Q: A tyrosine sits on a helix at this site, just past a pair of aspartates. It belongs to the target, a type II toxin-antitoxin system RelE/ParE family toxin from Chryseobacterium, and the binder is a nanobody.

Target sequence: MQERQAVVISEDVLDYLAELSYVLFKNGYFDYFENALNYVDDIYNDIFRYIYIAKRIKVHAKHRDFGDFYFVIKTNRRTAWHIYFIEKDKIYYITKILNNHLETARFLNM

Starting nanobody: QVQLQESGGGLVQAGGSLRLSCAASGSDVSNYRMGWYRQAPGKQREFVAISWGRLTIYAGSVKGRFTISRDNAKNTVYLQMNSLEPEDTAVYYCNVRIDRVDYWGQGTQVTVSA

This is the structural model for those sequences.
Amino acid sequence: MQERQAVVISEDVLDYLAELSYVLFKNGYFDYFENALNYVDDIYNDIFRYIYIAKRIKVHAKHRDFGDFYFVIKTNRRTAWHIYFIEKDKIYYITKILNNHLETARFLNM
Amino acid sequence: QVQLQESGGGLVQAGGSLRLSCAASGSDVSNYRMGWYRQAPGKQREFVAISWGRLTIYAGSVKGRFTISRDNAKNTVYLQMNSLEPEDTAVYYCNVRIDRVDYWGQGTQVTVSA
Repeated sequence: MQERQAVVISEDVLDYLAELSYVLFKNGYFDYFENALNYVDDIYNDIFRYIYIAKRIKVHAKHRDFGDFYFVIKTNRRTAWHIYFIEKDKIYYITKILNNHLETARFLNM
Repeated sequence: QVQLQESGGGLVQAGGSLRLSCAASGSDVSNYRMGWYRQAPGKQREFVAISWGRLTIYAGSVKGRFTISRDNAKNTVYLQMNSLEPEDTAVYYCNVRIDRVDYWGQGTQVTVSA
């Protein structure tokens, strides 16, 4: 069995995920905070699984500051998370995470 | 199959401090979300503190008074509870989430007297 490359989640992505849990609950997307935490935790754990098997997509030139490639994690039929990464020295670095609804709104507010 | 064992609960006067420990066995939990929850009589279980990698999240009611920490070498998570109030009285549960499955300890009672 081929040894899998290590995966490193950047502090910015970890901070985003933690804030996302709170924002999702505060804005009423989940009735219970634990459900928001579980939703985000499921995304976190799926990164370590999908990075080895998901189709990697080259990042568009206008978003190259996000990373070199991304893959997609679908959490329901209308929400897909784009997981951006770079590969350096046999390590995957997860550099940014956005969903398809937040990408345009958050982009304008940066 | 991970097992969690809480310790450190007890009776304390208001304003006092307690430190809870949760030792995990059966699996290395270093990379998984762990946390503390509590349940008072007649209420739903509520989140208290979550340790998530290098990040921590606290319920608003305990922020600034409680501190979660981990010792990965001992496969253990801690909850330092300072400035305790009677409203903190509850059974405190340790939790770890592994591959979408929640595992819980049996709980430890914390009672804060006026």

With each chain numbered sequentially, how do the two meet?

A: That tyrosine, Tyr44, lies between a hydrophobic stretch of the target, including Leu14, Phe33 and Leu37, and an acidic one, including Asp41 and Asp42. The nanobody meets the first mainly with CDR2, and the second with arginines from CDR1 and CDR3. Nothing here has been made or measured, so every structure and binding effect is a prediction.

Q: What does R33M do in CDR1?

A: It gives a poorer predicted binder. The binder's Arg33 lies against the target's Leu37 and Asp41 and hydrogen-bonds to Asn38 and the Leu37 backbone. With methionine, the model cannot place the nanobody reliably. Methionine is long but lacks the charge and hydrogen-bond donors that probably suit this acidic surface.

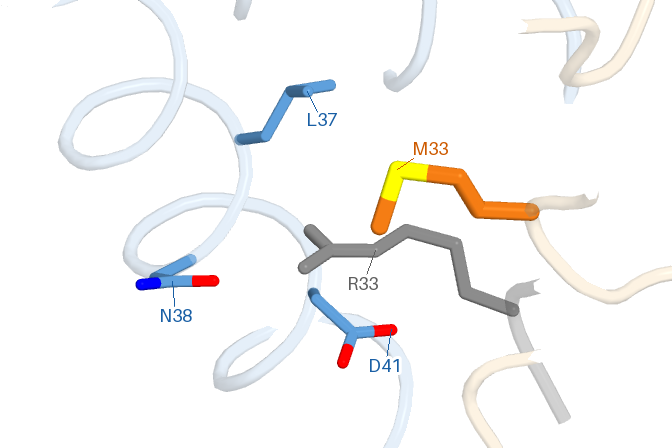
R33M near the target's Leu37, Asn38 and Asp41, with the old side chain gray, the new one orange and target residues blue. The close-ups each come from a single predicted structure, whose polar contacts are dashed; only those that persist from model to model count as bonds in the text.

Q: And R97S, in CDR3?

A: This variant also scores below the starting design. The binder's Arg97 forms salt bridges with the target's Asp41 and Asp42 and touches Asn38. Serine, short and neutral, presumably cannot replace those pairings, and no dependable complex emerges.

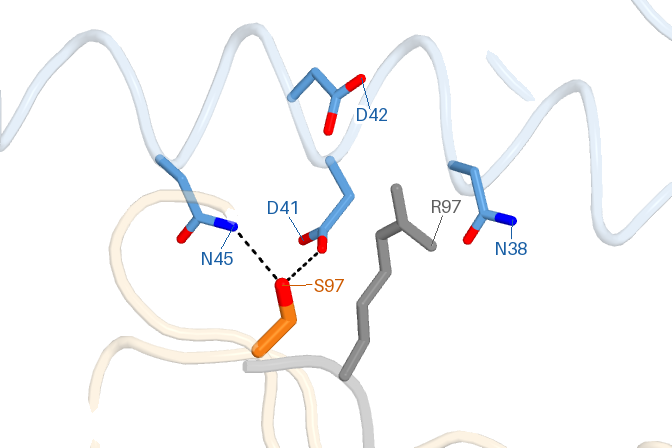
R97S with the target's Asn38, Asp41, Asp42 and Asn45.

Q: How does W52L fare in CDR2?

A: Predicted binding is far stronger, and this becomes the working design. Tryptophan rests against the target's Val40, Asp41 and Tyr44. Leucine keeps the last two and adds a backbone hydrogen bond to Tyr44.

The nanobody also shifts. Its Arg33 gains a salt bridge to the target's Glu34, Phe47 reaches Leu37, and Arg54 bonds to the Ile9 backbone, while a few contacts go, including the binder's Arg100 bridge to Asp46. The smaller side chain may let the loop seat better.

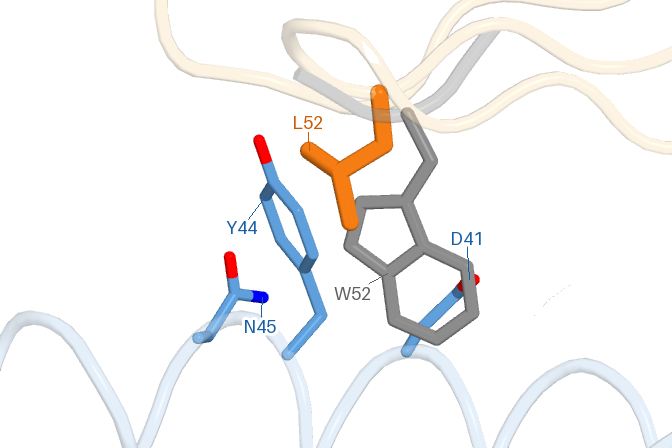
W52L beside the target's Asp41, Tyr44 and Asn45, with the old binder laid onto the new pose.

Q: What about L52N together with R54M, both in CDR2?

A: The pair is favored by the calculation over the W52L variant, and both substitutions enter the working design. Asn52 keeps leucine's contacts with the target's Tyr44 and adds hydrogen bonds to Asp41 and Asn45. Met54 gives up arginine's salt bridge to the target's Glu11 and its bond to Ile9, and nestles against Ile9, Leu14 and Phe48.

An amide now faces polar partners and a greasy chain faces hydrophobic ones. Either could account for the gain, since neither is tested alone.

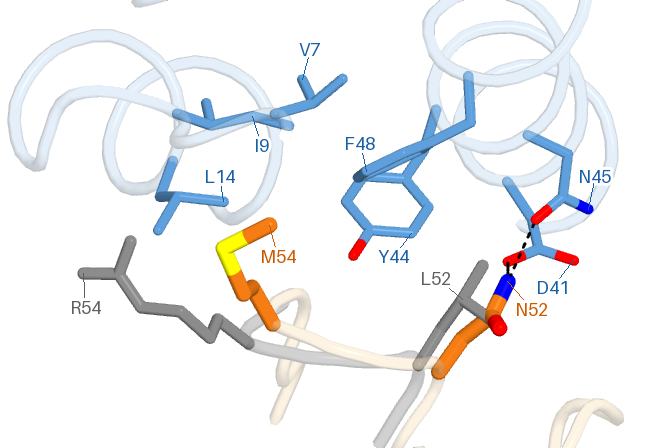
L52N and R54M among the target's Ile9, Leu14, Asp41, Tyr44, Asn45 and Phe48.

Q: What happens with L55Q, next along the loop?

A: The variant is far less likely to bind than the working design, by the model. The binder's Leu55 leans on the target's Tyr44, and with glutamine the placement becomes uncertain. A polar amide is probably a poor substitute for leucine's hydrocarbon against that ring.

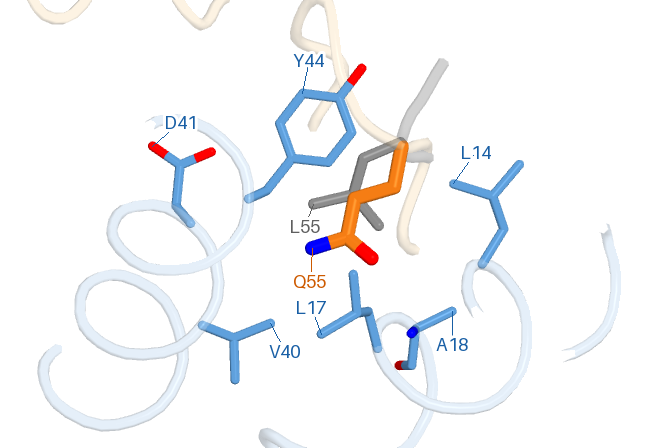
L55Q laid onto the earlier design's pose, near the target's Leu14, Leu17 and Tyr44.

Q: And I57V, also in CDR2?

A: It scores far below the working design. The binder's Ile57 touches the target's Ala18 and Leu37, whereas valine only grazes Phe33. The binder's Arg33 loses both its salt bridges, to Glu34 and Asp41, and Asn52 loses its backbone bond to Tyr44. New CDR3 contacts with the target's Asn38 and Asp42 do not compensate. Losing one carbon seems enough to disturb the wider fit.

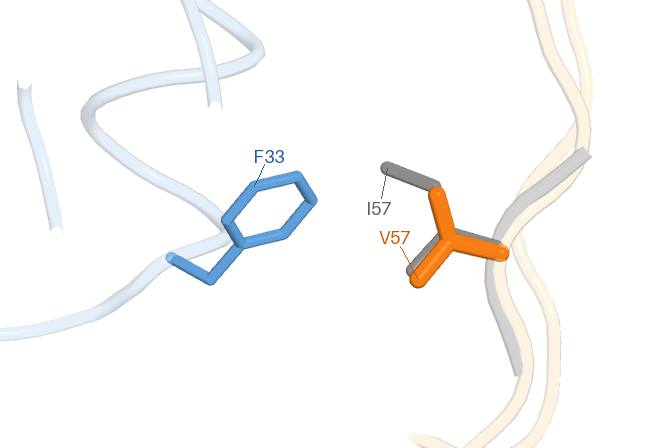
I57V beside the target's Phe33, with the old binder laid onto the new pose.

Q: What does N52Y do?

A: Predicted binding is much weaker than the working design's. The binder's Asn52 hydrogen-bonds to the target's Asp41 and Asn45, and with tyrosine no reliable arrangement is found. The ring is probably too bulky, in keeping with the earlier gain on replacing tryptophan.

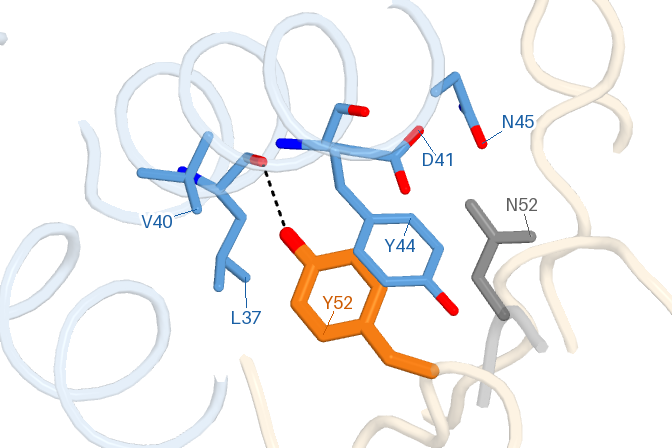
N52Y with the target's Val40, Asp41, Tyr44 and Asn45.

Q: How about L55V?

A: That makes a far poorer predicted binder, with no trustworthy placement. Valine is hydrophobic, but it is shorter than leucine and branches next to the backbone, so it may miss leucine's contact with the target's Tyr44.

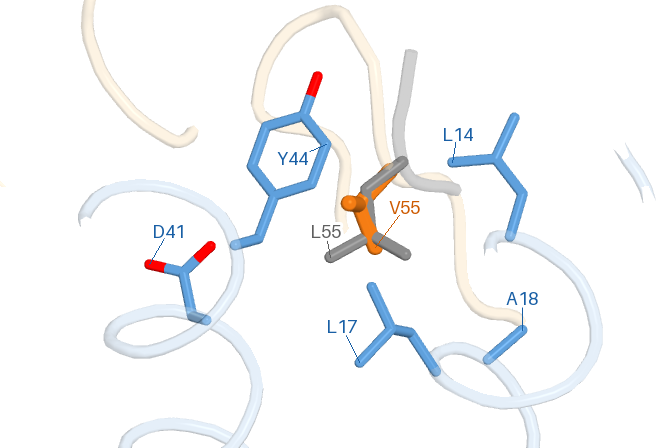
L55V laid onto the earlier design's pose, near the target's Leu14, Leu17 and Tyr44.

Q: And L55F?

A: The calculation strongly disfavors it, and the complex is again uncertain. Phenylalanine has ample length, but its broad, flat ring may not fit where leucine meets the target's Tyr44. Shape appears to matter as well as hydrophobicity.

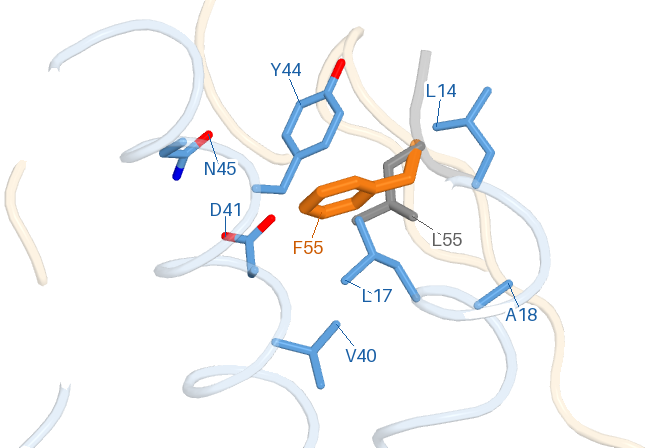
L55F laid onto the earlier design's pose, near the target's Leu17, Val40 and Tyr44.

Q: What comes of I50F, at the start of CDR2?

A: This variant scores far below the working design. Phenylalanine touches the target's Leu37, as isoleucine does. However, the target's Glu34 loses both its salt bridge with the binder's Arg33 and its hydrogen bond with framework Tyr37, while the binder's Arg97 gains a contact with Asn38. The extra bulk may push neighboring polar pairs apart.

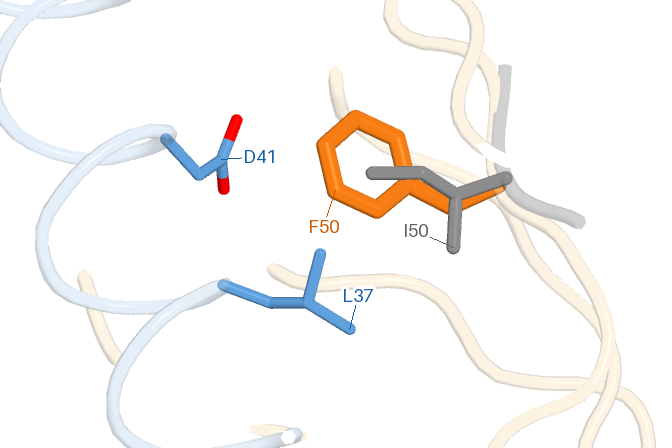
I50F with the target's Leu37 and Asp41.

Q: What about L55S?

A: By the model, binding is much less likely than for the working design. Serine offers almost none of the nonpolar surface that leucine lays against the target's Tyr44, which may be why the nanobody finds no settled position.

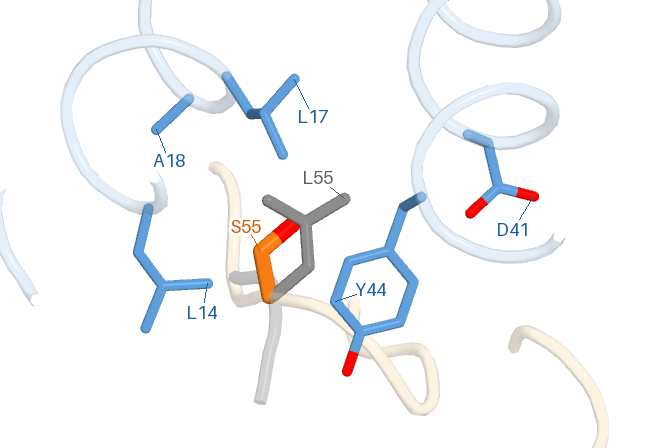
L55S laid onto the earlier design's pose, near the target's Leu14, Leu17 and Tyr44.

Q: And L55T?

A: It too is a far poorer predicted binder, with no reliable docking. Threonine combines valine's short, branched shape with a hydroxyl, and neither feature seems suited to replacing leucine against the target's Tyr44.

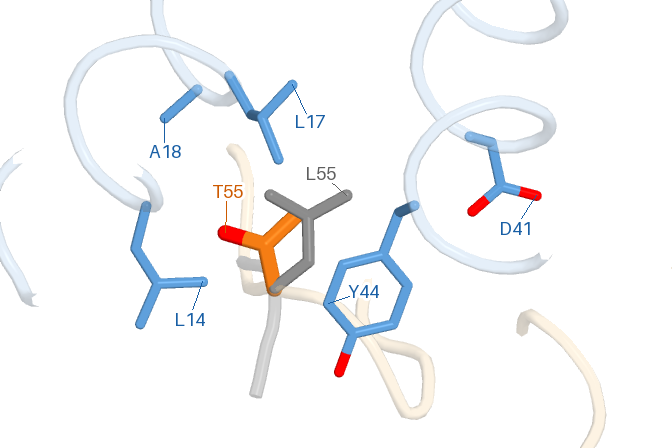
L55T laid onto the earlier design's pose, near the target's Leu14, Leu17 and Tyr44.

Q: What does N52W do, with Met54 now present?

A: Predicted binding is far weaker than the working design's, and the placement is uncertain. Restoring tryptophan removes the amide that bonds to the target's Asp41 and Asn45 and probably crowds the loop. It also shows that Met54 does not make a large ring acceptable here.

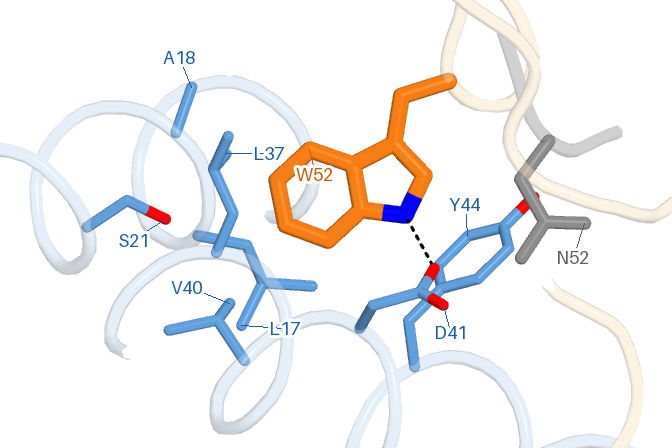
N52W with the target's Leu37, Val40, Asp41 and Tyr44.

Q: How do R33Q and I50P fare together?

A: They are heavily disfavored by the calculation, and no dependable complex forms. Glutamine cannot reproduce the salt bridges from the binder's Arg33 to the target's Glu34 and Asp41. Proline replaces an isoleucine that touches the target's Leu37, and it may distort the backbone. Their separate effects are unknown.

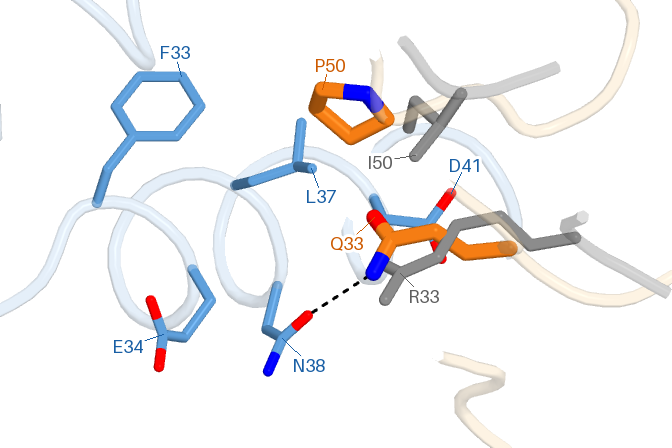
R33Q and I50P with the target's Glu34, Leu37, Asn38 and Asp41.

Q: And I50Y with I57L?

A: The combination scores far below the working design. Tyr50 still touches the target's Leu37, but Leu57 loses that contact and keeps only Ala18. The binder's Arg33 loses both salt bridges, and Tyr37 its bond to Glu34. New bridges from the binder's Arg45 to Glu34 and Arg97 to Asp42 do not make up for this. The pattern resembles I50F, though either substitution could be responsible.

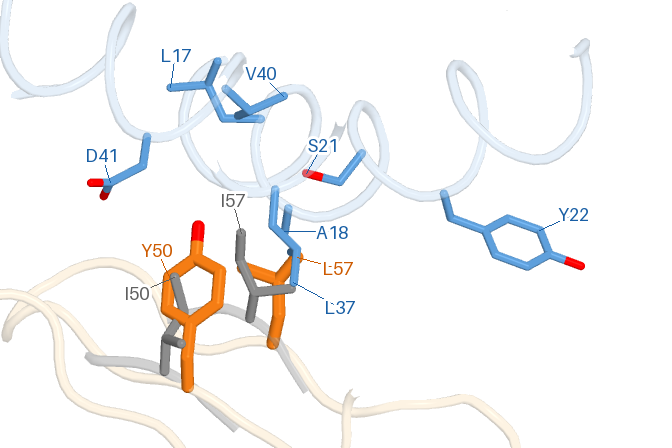
I50Y and I57L with the target's Ala18, Leu37 and Asp41.

Q: What about G53D with I57V, both in CDR2?

A: This is a poorer predicted binder than the working design. The binder's Gly53 only brushes the target's Tyr44, whereas aspartate rests against it and forms a hydrogen bond. The nanobody shifts, Val57 meets the target's Phe33 in place of Ala18 and Leu37, and the binder's Arg33 loses its bridge to Asp41. The setback is smaller than with I57V alone, so Asp53 may partly offset the valine.

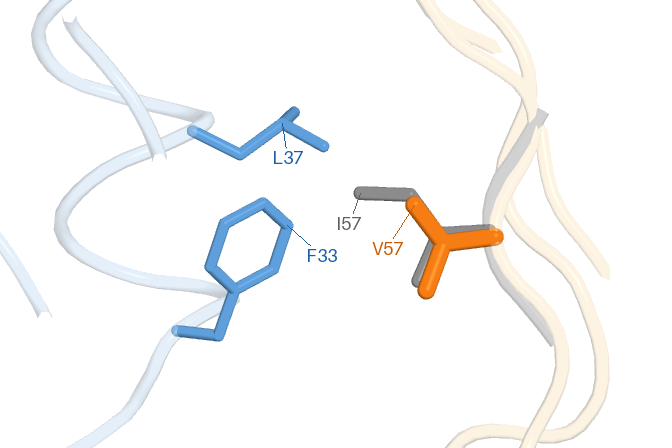
I57V beside the target's Phe33 and Leu37, with the old binder laid onto the new pose.

Q: And G53D with L55S?

A: Predicted binding is much weaker than the working design's. Asp53 again bonds to the target's Tyr44, but Ser55 makes no lasting contact. In the shifted complex, the binder's Met54 reaches Leu17 and Val40, while Arg33 loses both salt bridges. The new hydrogen bond apparently cannot replace the leucine.

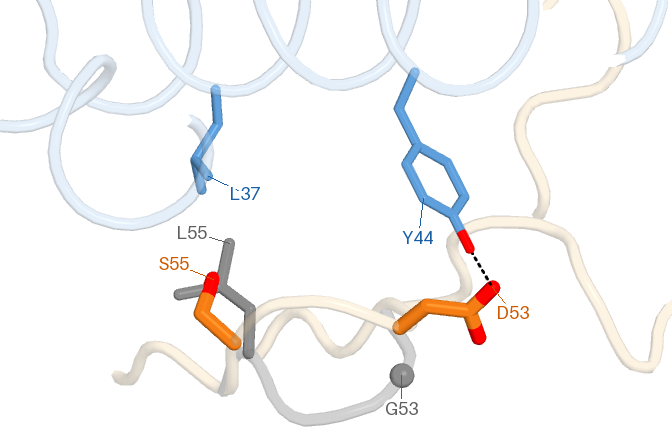
G53D and L55S near the target's Leu37 and Tyr44, with the old binder laid onto the new pose.

Q: What happens with I57L and Y58R in CDR2?

A: The model finds this variant far less likely to bind and cannot place it reliably. In the working design, Ile57 touches the target's Ala18 and Leu37, and Tyr58 bonds through its backbone to Tyr22. Leucine's different branching or arginine's charge could be the cause, and the pair does not separate them.

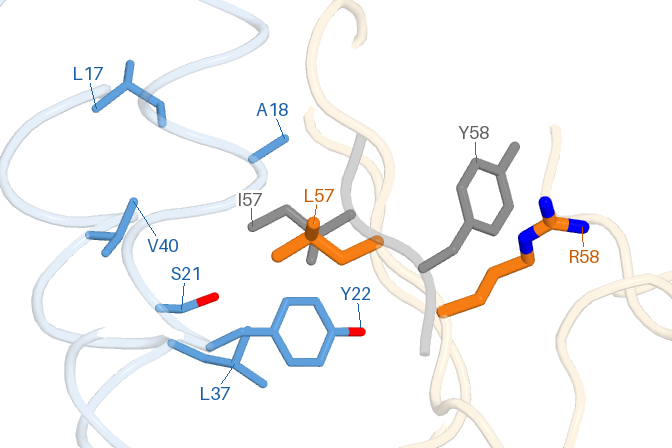
I57L and Y58R with the target's Ala18, Tyr22 and Leu37.

Q: And Y58N?

A: It scores above the working design and is carried forward. Asparagine keeps the backbone hydrogen bond to the target's Tyr22, which needs no particular side chain. Elsewhere, the binder's Arg33 loses some close contact with Asp41 but keeps the salt bridge. These contacts do not explain the gain.

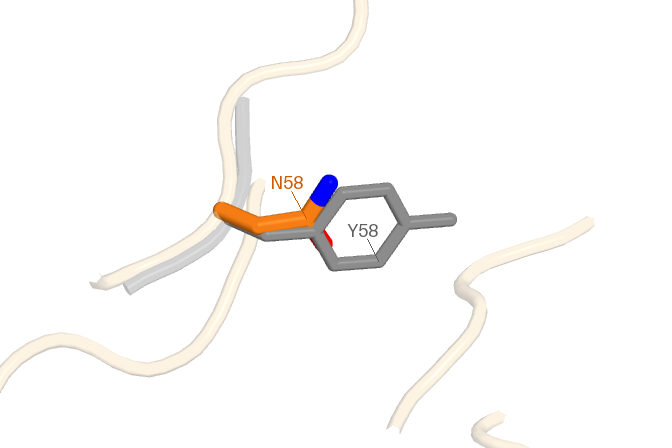
Y58N, with no target residue close enough to be drawn.

Q: Which design is best overall?

A: The one carrying W52N, R54M and Y58N. It is a far better predicted binder than the start, and its interface is modelled with confidence.

Final nanobody: QVQLQESGGGLVQAGGSLRLSCAASGSDVSNYRMGWYRQAPGKQREFVAISNGMLTINAGSVKGRFTISRDNAKNTVYLQMNSLEPEDTAVYYCNVRIDRVDYWGQGTQVTVSA

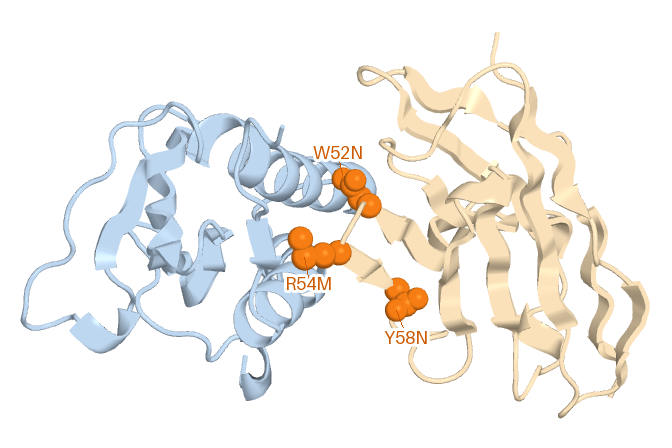
The whole final complex, with the target pale blue, the binder pale orange and side chains that differ from the start as orange spheres.

Q: So what does this target want from a binder?

A: The predictions favor a close-fitting CDR2 around the target's Tyr44. Binder position 52 does best with a modest side chain: leucine, or asparagine bonding to Asp41 and Asn45. That asparagine is favored in combination with Met54, which meets the target's Val8, Ile9, Leu14 and Phe48. Position 55 calls for leucine against Leu17 and Tyr44, and positions 50 and 57 for isoleucine against Leu37. Asparagine is preferred to tyrosine at 58, where the backbone makes the contact with Tyr22.

On the acidic side, the predictions favor the binder's Arg33 pairing with Glu34 and Asp41, with Tyr37 also bonding to Glu34. Arg97 matters in the starting design, although Arg100 supplies the final bridge to Asp42.

They disfavor aromatic rings at binder positions 50, 52 and 55, shorter or polar replacements for Leu55, valine at 57, and removing the charge at 33.